# Fitting a minibinder to aspartate racemase

The binder covers a surface of aspartate racemase from Lactobacillales that consists largely of loops, with strands and helices alongside. This surface mixes hydrophobic side chains with charged groups and backbone available for hydrogen bonding. The 64-residue minibinder meets it mainly with two helices. Every structure and binding outcome here is computed rather than measured.

Target sequence: MEHFFSIIGGMGTIATESYVRLINSRVKIKCDQDYLNYILVNDAQIPDRTAYIKDHTQPDFFPALRSDVLSQAQLKPDFFVMPCNTAHYYYNELASLTDVPFLHMMRIAIHNFIDNYPNEKRLD

Starting binder: DDEVEEQALEAFRDLQNHEDNEEIKKLVRRFIRLVSDYQLNGEDEEIEKELKELWEEIKKAVDQ

Predicted structure:
């Protein structure tokens, strides 16, 4: 697999699955080979993002993300995405770890979430 | 923004489907990097213009 992107997920696992399904549903295909190449990292052990942001005495989730990004960067993906809006608290720090572009790809998820829960269920 | 995210995914598909075409790969890599810069720099209008121009270059190259 020469060209792929890396999905840094597991925050949580079900949200990651929903995001991957949403990306795949937006791709127009004629056969299975028209789908996108990716490696999904489902790191369920990443500490709670909101808990740390609210109380810095809780486990910091950056070291796990840093480790996952650096290990994936060795495989030379064409870009990174991270399906967790709250985890983008560290977006600048994560993007600075590597020359591989880090994309903020949450608007697809936010748009779908708003369509299903229009008044109060915004991801942010 | 939603358009830019969809364009990034489509451009990436062009890259993976044209692995023998160095011009397309170079254009797509530039586009993906520029999307990252755009998102990091407050969605700058000058970068947005560059994104639109580069998108058209990619589509022209793919259509050849």
């Amino acid at each position: 697999m020469e060209h792929f992107f890396s999905i840094i997920g597991g925050m949580g696992t079900i949200a990651t699955e929903s995001y991957v399904r949403l990306i795949n549903s937006r791709v127009k295909i004629k056969c299975d080979q028209d789908y996108l190449n990716y490696i999904l990292v489902n790191d369920a052990q990443i500490p709670d993002r909101t808990a740390y942001i609210k109380d810095h005495t809780q486990p910091d989730f950056f070291p796990a993300l840093r480790s996952d990004v650096l290990s994936q960067a060795q495989l030379k993906p064409d870009f990174f995405v991270m399906p967790c809006n709250t985890a983008h608290y560290y977006y600048n720090e994560l993007a600075s770890l590597t020359d591989v572009p880090f994309l903020h790809m949450m608007r697809i998820a936010i748009h779908n979430f708003i369509d299903n829960y229009p008044n109060e269920k915004r991801l942010d | 923004d939603d358009e830019v995210e969809e364009q990034a995914l489509e451009a990436f598909r062009d890259l993976q489907n044209h692995e023998d075409n160095e011009e397309i790969k170079k254009l797509v890599r530039r586009f993906i990097r520029l999307v990252s810069d755009y998102q990091l720099n407050g969605e700058d209008e000058e970068i947005e213009k560059e994104l639109k121009e580069l998108w058209e270059e990619i589509k022209k190259a793919v259509d050849q």

Mutations are always in the binder. Each variant is built on the incumbent, the best design so far, and compared with it.

## Asp2Glu + Glu5Phe

Relative to the starting design, Asp2Glu + Glu5Phe is predicted to favor complex formation. Glu5, in the first helix, lies against target Met105, Arg107 and Ile108 and hydrogen bonds to the backbone of the last two. Phe5 gives up those bonds and nestles against target Val81, Leu103, His104 and Met105.

Loop position 2 goes from grazing the target to having no steady contact. Covering a hydrophobic patch with a ring is therefore the likelier cause, though neither mutation is tested alone. Both carry forward in the new incumbent.

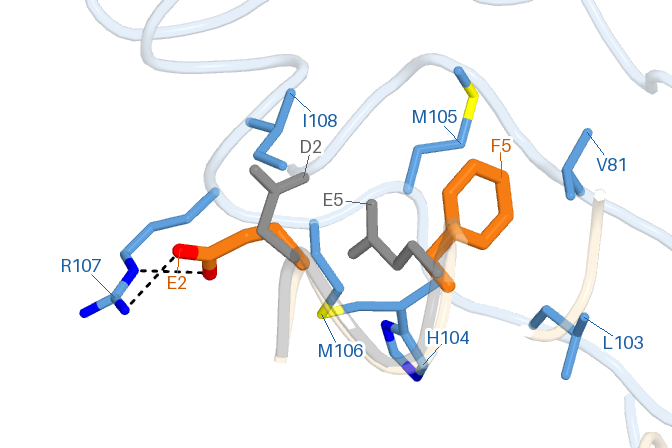
Glu5Phe and Asp2Glu near target Val81, Leu103 and Met105, with old side chains gray, new ones orange and target residues blue. Throughout, dashed lines are the polar contacts of just the one model drawn; a bond that most other predictions lack is treated as absent in the text.

## Glu6Thr + Gln39Phe

Predicted binding after Glu6Thr + Gln39Phe is much weaker. Thr6 reduces a salt bridge with target Arg26 to a hydrogen bond. In the second helix, Phe39 rests on target Tyr91 and His104 but cannot reproduce Gln39's hydrogen bond to the His104 backbone. Either loss could matter.

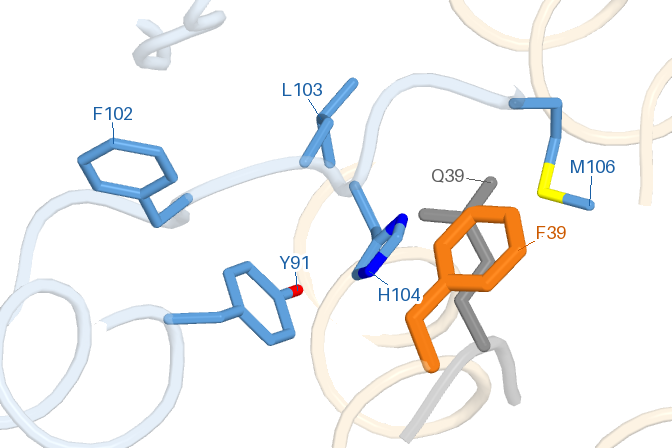
Gln39Phe beside target Tyr91 and His104.

## Leu9Pro + Phe12Ile

With Leu9Pro + Phe12Ile, binding is expected to fall far below the incumbent's, and no reliable bound arrangement emerges. In the incumbent, Leu9 touches target Leu36, while Phe12 spans target His3, Phe4, Phe5, Leu36, Asp78 and Phe79. Proline probably disrupts the helix, and isoleucine offers less surface than the ring.

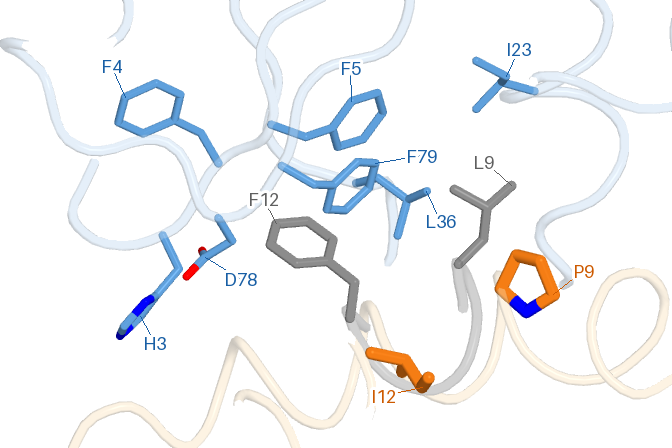
Phe12Ile and Leu9Pro, laid onto the earlier design's pose, near target Phe5, Leu36 and Phe79.

## Phe5Met + Glu19Leu

If Phe5Met + Glu19Leu is applied, modelled binding drops sharply, and the binder cannot be placed with confidence. Leu19 removes a loop charge close to the like-charged target Glu2, which might seem helpful. Flexible methionine, however, may be a poor substitute for the ring lying against target Val81 and Leu103.

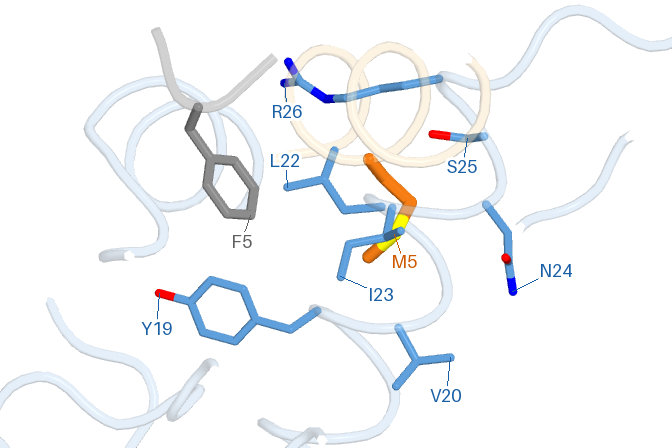
Phe5Met, laid onto the earlier design's pose, near target Leu22, Ile23 and Arg26.

## Phe12Tyr + Lys25Leu

Phe12Tyr + Lys25Leu appears in the model to strongly disfavor complex formation. Tyr12 adds hydrogen bonds to target Asp78 and the target Phe4 backbone but loses target Leu36. Position 25 only brushes the target with either residue. The new hydroxyl may disturb a close fit by more than its bonds repay.

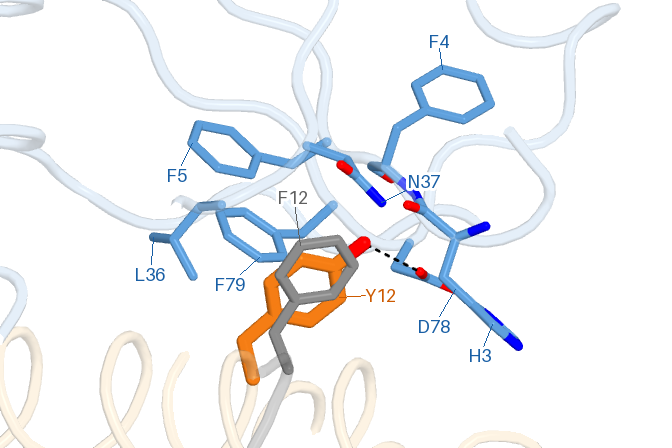
Phe12Tyr among target Phe4, Leu36, Asp78 and Phe79.

## Glu2His + Phe5Tyr

Computed binding after Glu2His + Phe5Tyr is far weaker. His2 finds target Ile108, but Tyr5 keeps only target Met105, letting go of Val81, Leu103 and His104. Burying a hydroxyl without a partner is costly, which may explain the ring's withdrawal.

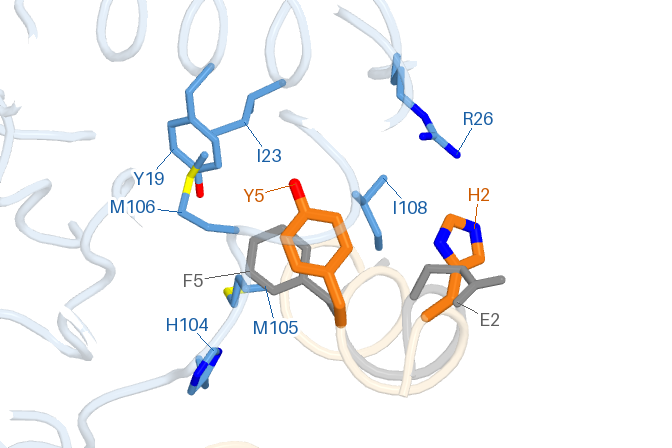
Phe5Tyr and Glu2His near target His104, Met105 and Ile108.

## Phe5Ile + Gln39His

For Phe5Ile + Gln39His, binding is expected to decrease greatly. His39 preserves the bond to the target His104 backbone and adds target Tyr91. Ile5 touches target Leu103, Met105 and Ile108 but misses Val81 and His104, suggesting that hydrophobicity alone cannot replace the ring's shape and reach.

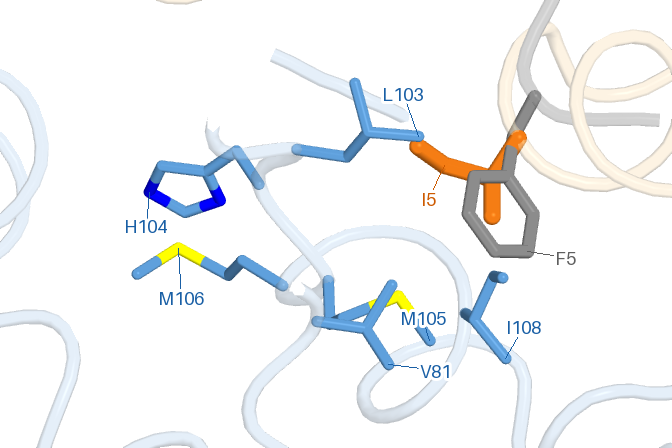
Phe5Ile near target Val81, Leu103, Met105 and Ile108.

## Glu2Asp + Gln39Glu

Applying Glu2Asp + Gln39Glu lowers predicted binding. Asp2 gains a hydrogen bond to target His111, and Glu39 keeps glutamine's contacts with target His104. Meanwhile, the binder's Phe5 slips off target Val81, Leu103 and His104. The cost may thus arise away from the mutated positions.

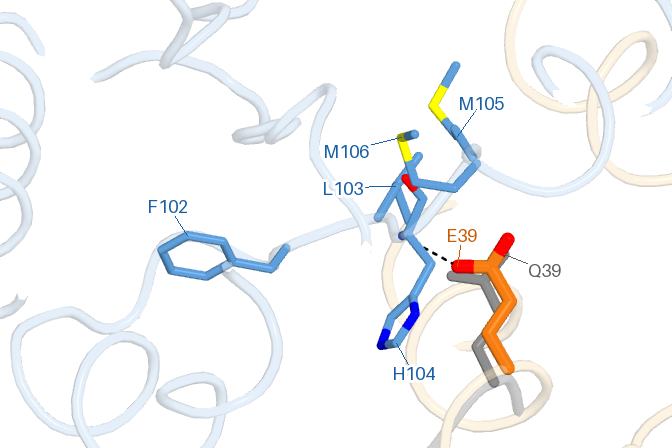
Gln39Glu beside target Leu103, His104 and Met105.

## Glu19Pro + Gln39Phe

Relative to the incumbent, Glu19Pro + Gln39Phe is predicted to disfavor complex formation. Pro19 touches target Glu2 without the charge repulsion, but binder Asp20 now approaches that same acid. Phe39 lies on target His104 and Met105 without the backbone hydrogen bond, and binder Phe5 again leaves most of its patch, a plausible part of the cost.

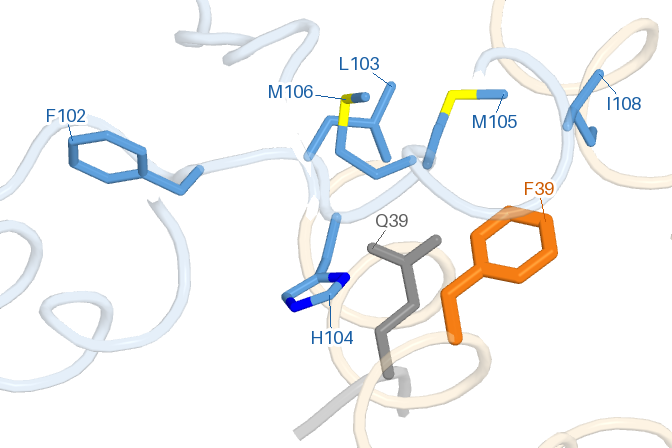
Gln39Phe next to target His104 and Met105.

## Glu2Arg + Gln16Asn

Modelled binding after Glu2Arg + Gln16Asn is much weaker. Gln16, in the first helix, hydrogen bonds to the backbone of target Tyr35 and Asn37 and to the Asn37 side chain. Asparagine, one carbon shorter, hardly reaches that loop. Arg2 touches target Ile108 but brings positive charge near target Arg26, so both mutations may contribute.

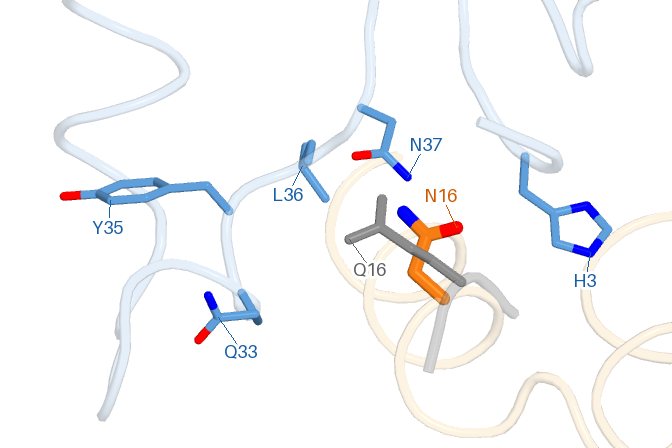
Gln16Asn facing target Tyr35, Leu36 and Asn37.

## Asp1Tyr + Arg13Tyr

With Asp1Tyr + Arg13Tyr, binding is expected to decrease substantially. Neither residue at position 1 holds a steady contact. In the first helix, Tyr13 keeps arginine's packing on target Val27 and Leu36 and adds Asp34, but loses the hydrogen bond to the target Lys28 backbone. A rigid ring may be poorly suited to reaching that backbone.

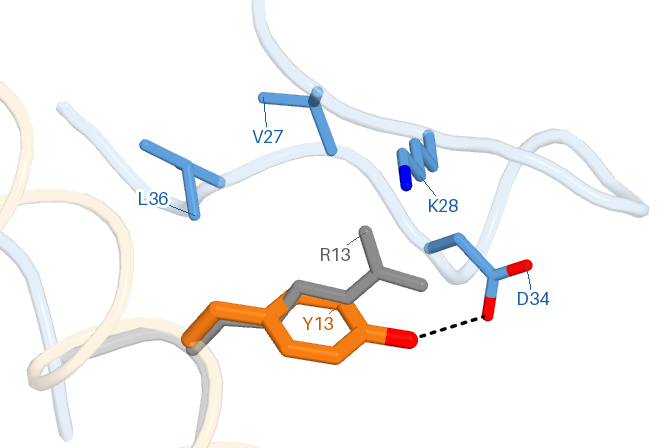
Arg13Tyr near target Val27, Lys28, Asp34 and Leu36.

## Leu15His + Gln16Tyr

If Leu15His + Gln16Tyr is applied, computed binding falls steeply, leaving no dependable model of the complex. Leu15 normally leans on target His3, and Gln16 ties down the target's Tyr35 to Asn37 stretch. Replacing that amide with a bulky ring probably breaks its hydrogen bonds, though histidine may share the blame.

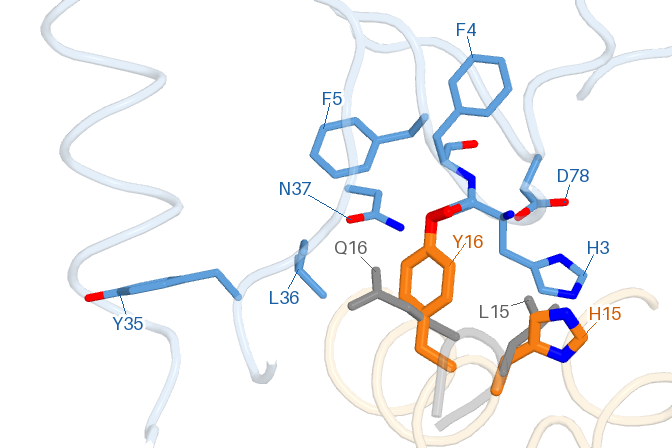
Gln16Tyr and Leu15His near target His3, Tyr35 and Asn37.

## Ile32Met + Gln39Lys

Ile32Met + Gln39Lys seems in the model to disfavor complex formation. Met32, in the second helix, retains target Phe79 and Pro101 but loses Leu103. Lys39 touches target Tyr91 and His104 without glutamine's backbone bond. Binder Phe5 also comes away from target Leu103, suggesting a looser hydrophobic center.

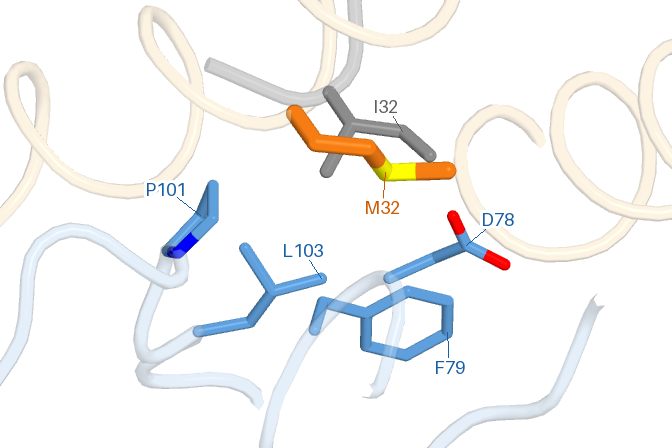
Ile32Met near target Phe79, Pro101 and Leu103.

## Glu2Asn + Phe5Trp

Predicted binding after Glu2Asn + Phe5Trp is weaker. Asn2 gains a hydrogen bond to target Arg107. Trp5 rests on target Met105 and Ile108, away from Val81, Leu103 and His104, so the double ring may be too large to sit where phenylalanine does.

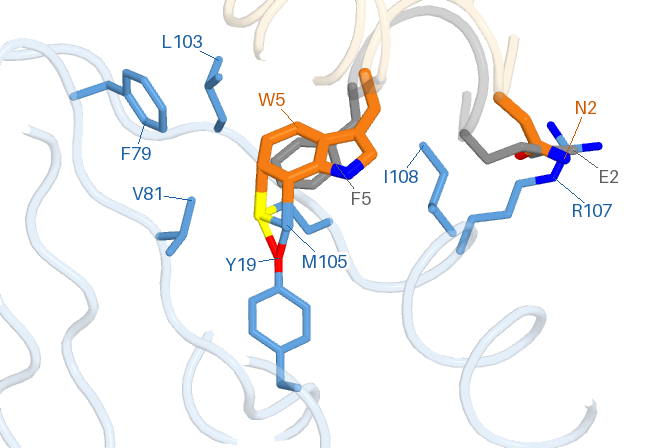
Phe5Trp and Glu2Asn near target Leu103, Met105, Arg107 and Ile108.

## Glu2Asp + Lys25Tyr

With Glu2Asp + Lys25Tyr, binding is expected to stay about level, and the incumbent stands. Asp2 hydrogen bonds to the target Met106 backbone, and Tyr25 settles on target His3, which lysine only grazes. Binder Arg29 loses its salt bridge with target Asp78, so gains and losses may cancel. The tolerance of Asp2 here hints that Gln39Glu is the costlier half of that earlier pair.

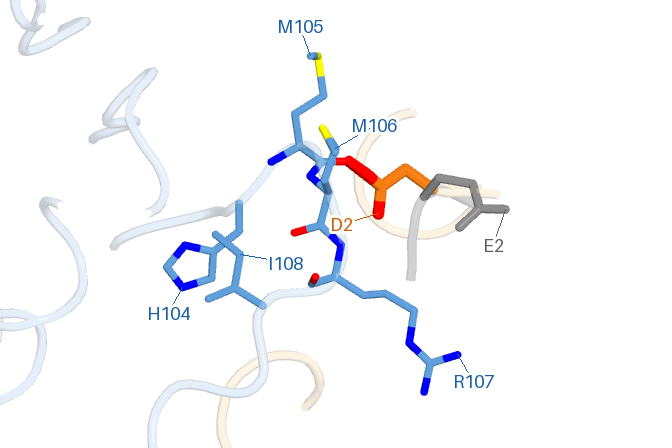
Glu2Asp beside target Met105, Met106 and Arg107.

## Phe12Trp + Arg13Glu

Applying Phe12Trp + Arg13Glu sends modelled binding far down. Trp12 keeps all of phenylalanine's neighbors, adds target Asn37 and hydrogen bonds to target Asp78. Glu13 retains only target Leu36, losing Val27 and the Lys28 backbone bond. Glutamate cannot ordinarily donate a hydrogen bond, which may explain that loss, while the larger ring could also strain the fit.

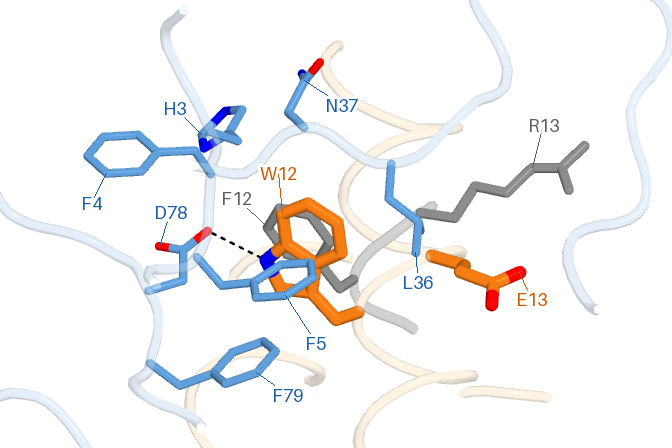
Phe12Trp and Arg13Glu near target Phe5, Leu36, Asp78 and Phe79.

## Asp1Met + Arg13Gln

Relative to the incumbent, Asp1Met + Arg13Gln is predicted to favor complex formation. Where Asp1 has no steady contact, Met1 lies against Leu22 and Arg26 in a target helix. Gln13 gives up target Val27 but keeps Leu36 and hydrogen bonds to the backbone of both target Lys28 and Asp34. Its amide can both donate and accept, which plausibly suits this loop.

Binder Glu2 also gains a backbone-to-backbone bond with target Met105, while Gln16 loses its bond to the target Asn37 side chain. The credit cannot be divided, and both mutations carry forward in the new incumbent.

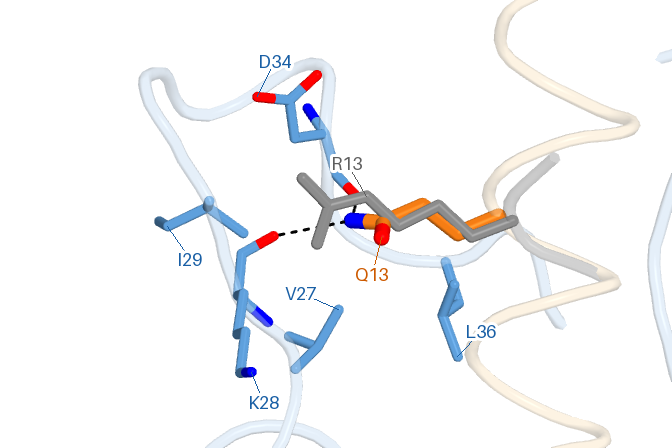
Arg13Gln near target Lys28, Asp34 and Leu36.

## Ser36Glu + Gln39Gly

Computed binding after Ser36Glu + Gln39Gly is weaker. Glu36 keeps serine's bond to the target Phe102 backbone and adds target Pro101. Gly39 bonds through its backbone to target Arg107 but abandons target His104. That loss, or glycine's tendency to loosen helices, could be responsible.

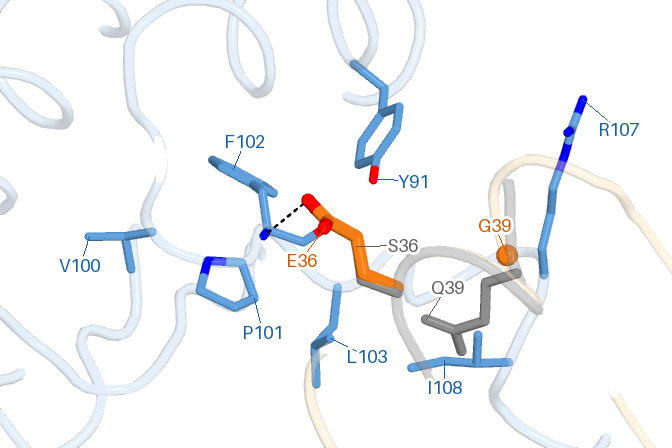
Ser36Glu and Gln39Gly near target Pro101, Phe102 and Arg107.

## Glu2Tyr + Val35Trp

For Glu2Tyr + Val35Trp, binding is expected to decrease greatly. Tyr2 moves to target Asn112, giving up Arg107 and the Met105 backbone bond. In the second helix, Trp35 keeps valine's contact with target Leu103 and adds Ile108, while binder Phe5 loses target Leu103 and His104. The added bulk may crowd that ring out.

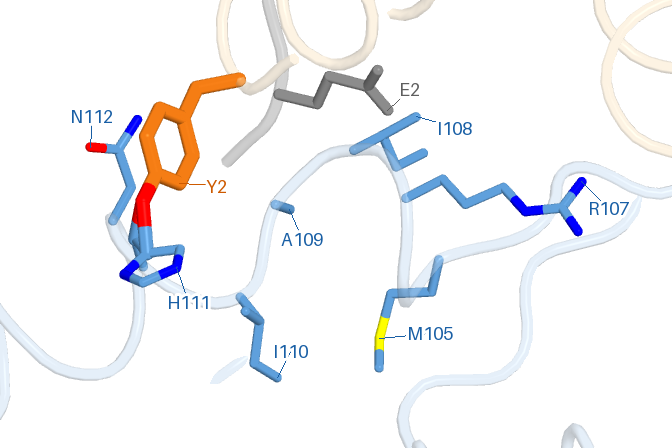
Glu2Tyr near target Met105, Arg107 and Asn112.

## The resulting design

The best design carries Asp1Met + Asp2Glu + Glu5Phe + Arg13Gln. It is predicted to bind far better than the starting binder, with a confidently modelled interface.

Final binder: MEEVFEQALEAFQDLQNHEDNEEIKKLVRRFIRLVSDYQLNGEDEEIEKELKELWEEIKKAVDQ

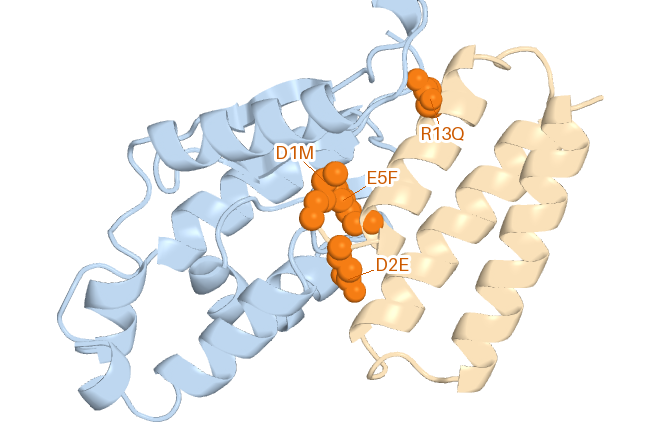
The whole final complex, with the target pale blue, the binder pale orange and side chains that differ from the start as orange spheres.

## What this target wants

The predictions favor phenylalanine at binder positions 5 and 12. The first covers target Ile23, Val81 and Leu103 through Met105, and the second covers target His3 through Phe5, Asp78 and Phe79. Binder Leu9, Ile32 and Val35 fill out the hydrophobic contact, and Met1 extends it to target Leu22.

Around this center, they favor glutamines that reach target backbone: position 13 to Lys28 and Asp34, position 16 to Tyr35 and Asn37, and position 39 to His104. Every variant replacing Gln39 fares worse, even when that bond survives. The final model also pairs binder Glu6, Arg29 and Glu43 with target Arg26, Asp78 and Arg107, respectively.

The predictions argue against resizing or hydroxylating either phenylalanine, shortening Gln16, putting proline within the first helix, or adding bulk that displaces binder Phe5. Because mutations come in pairs, these preferences remain inferences, but added contacts repeatedly fail to improve predicted binding when the existing fit is disturbed.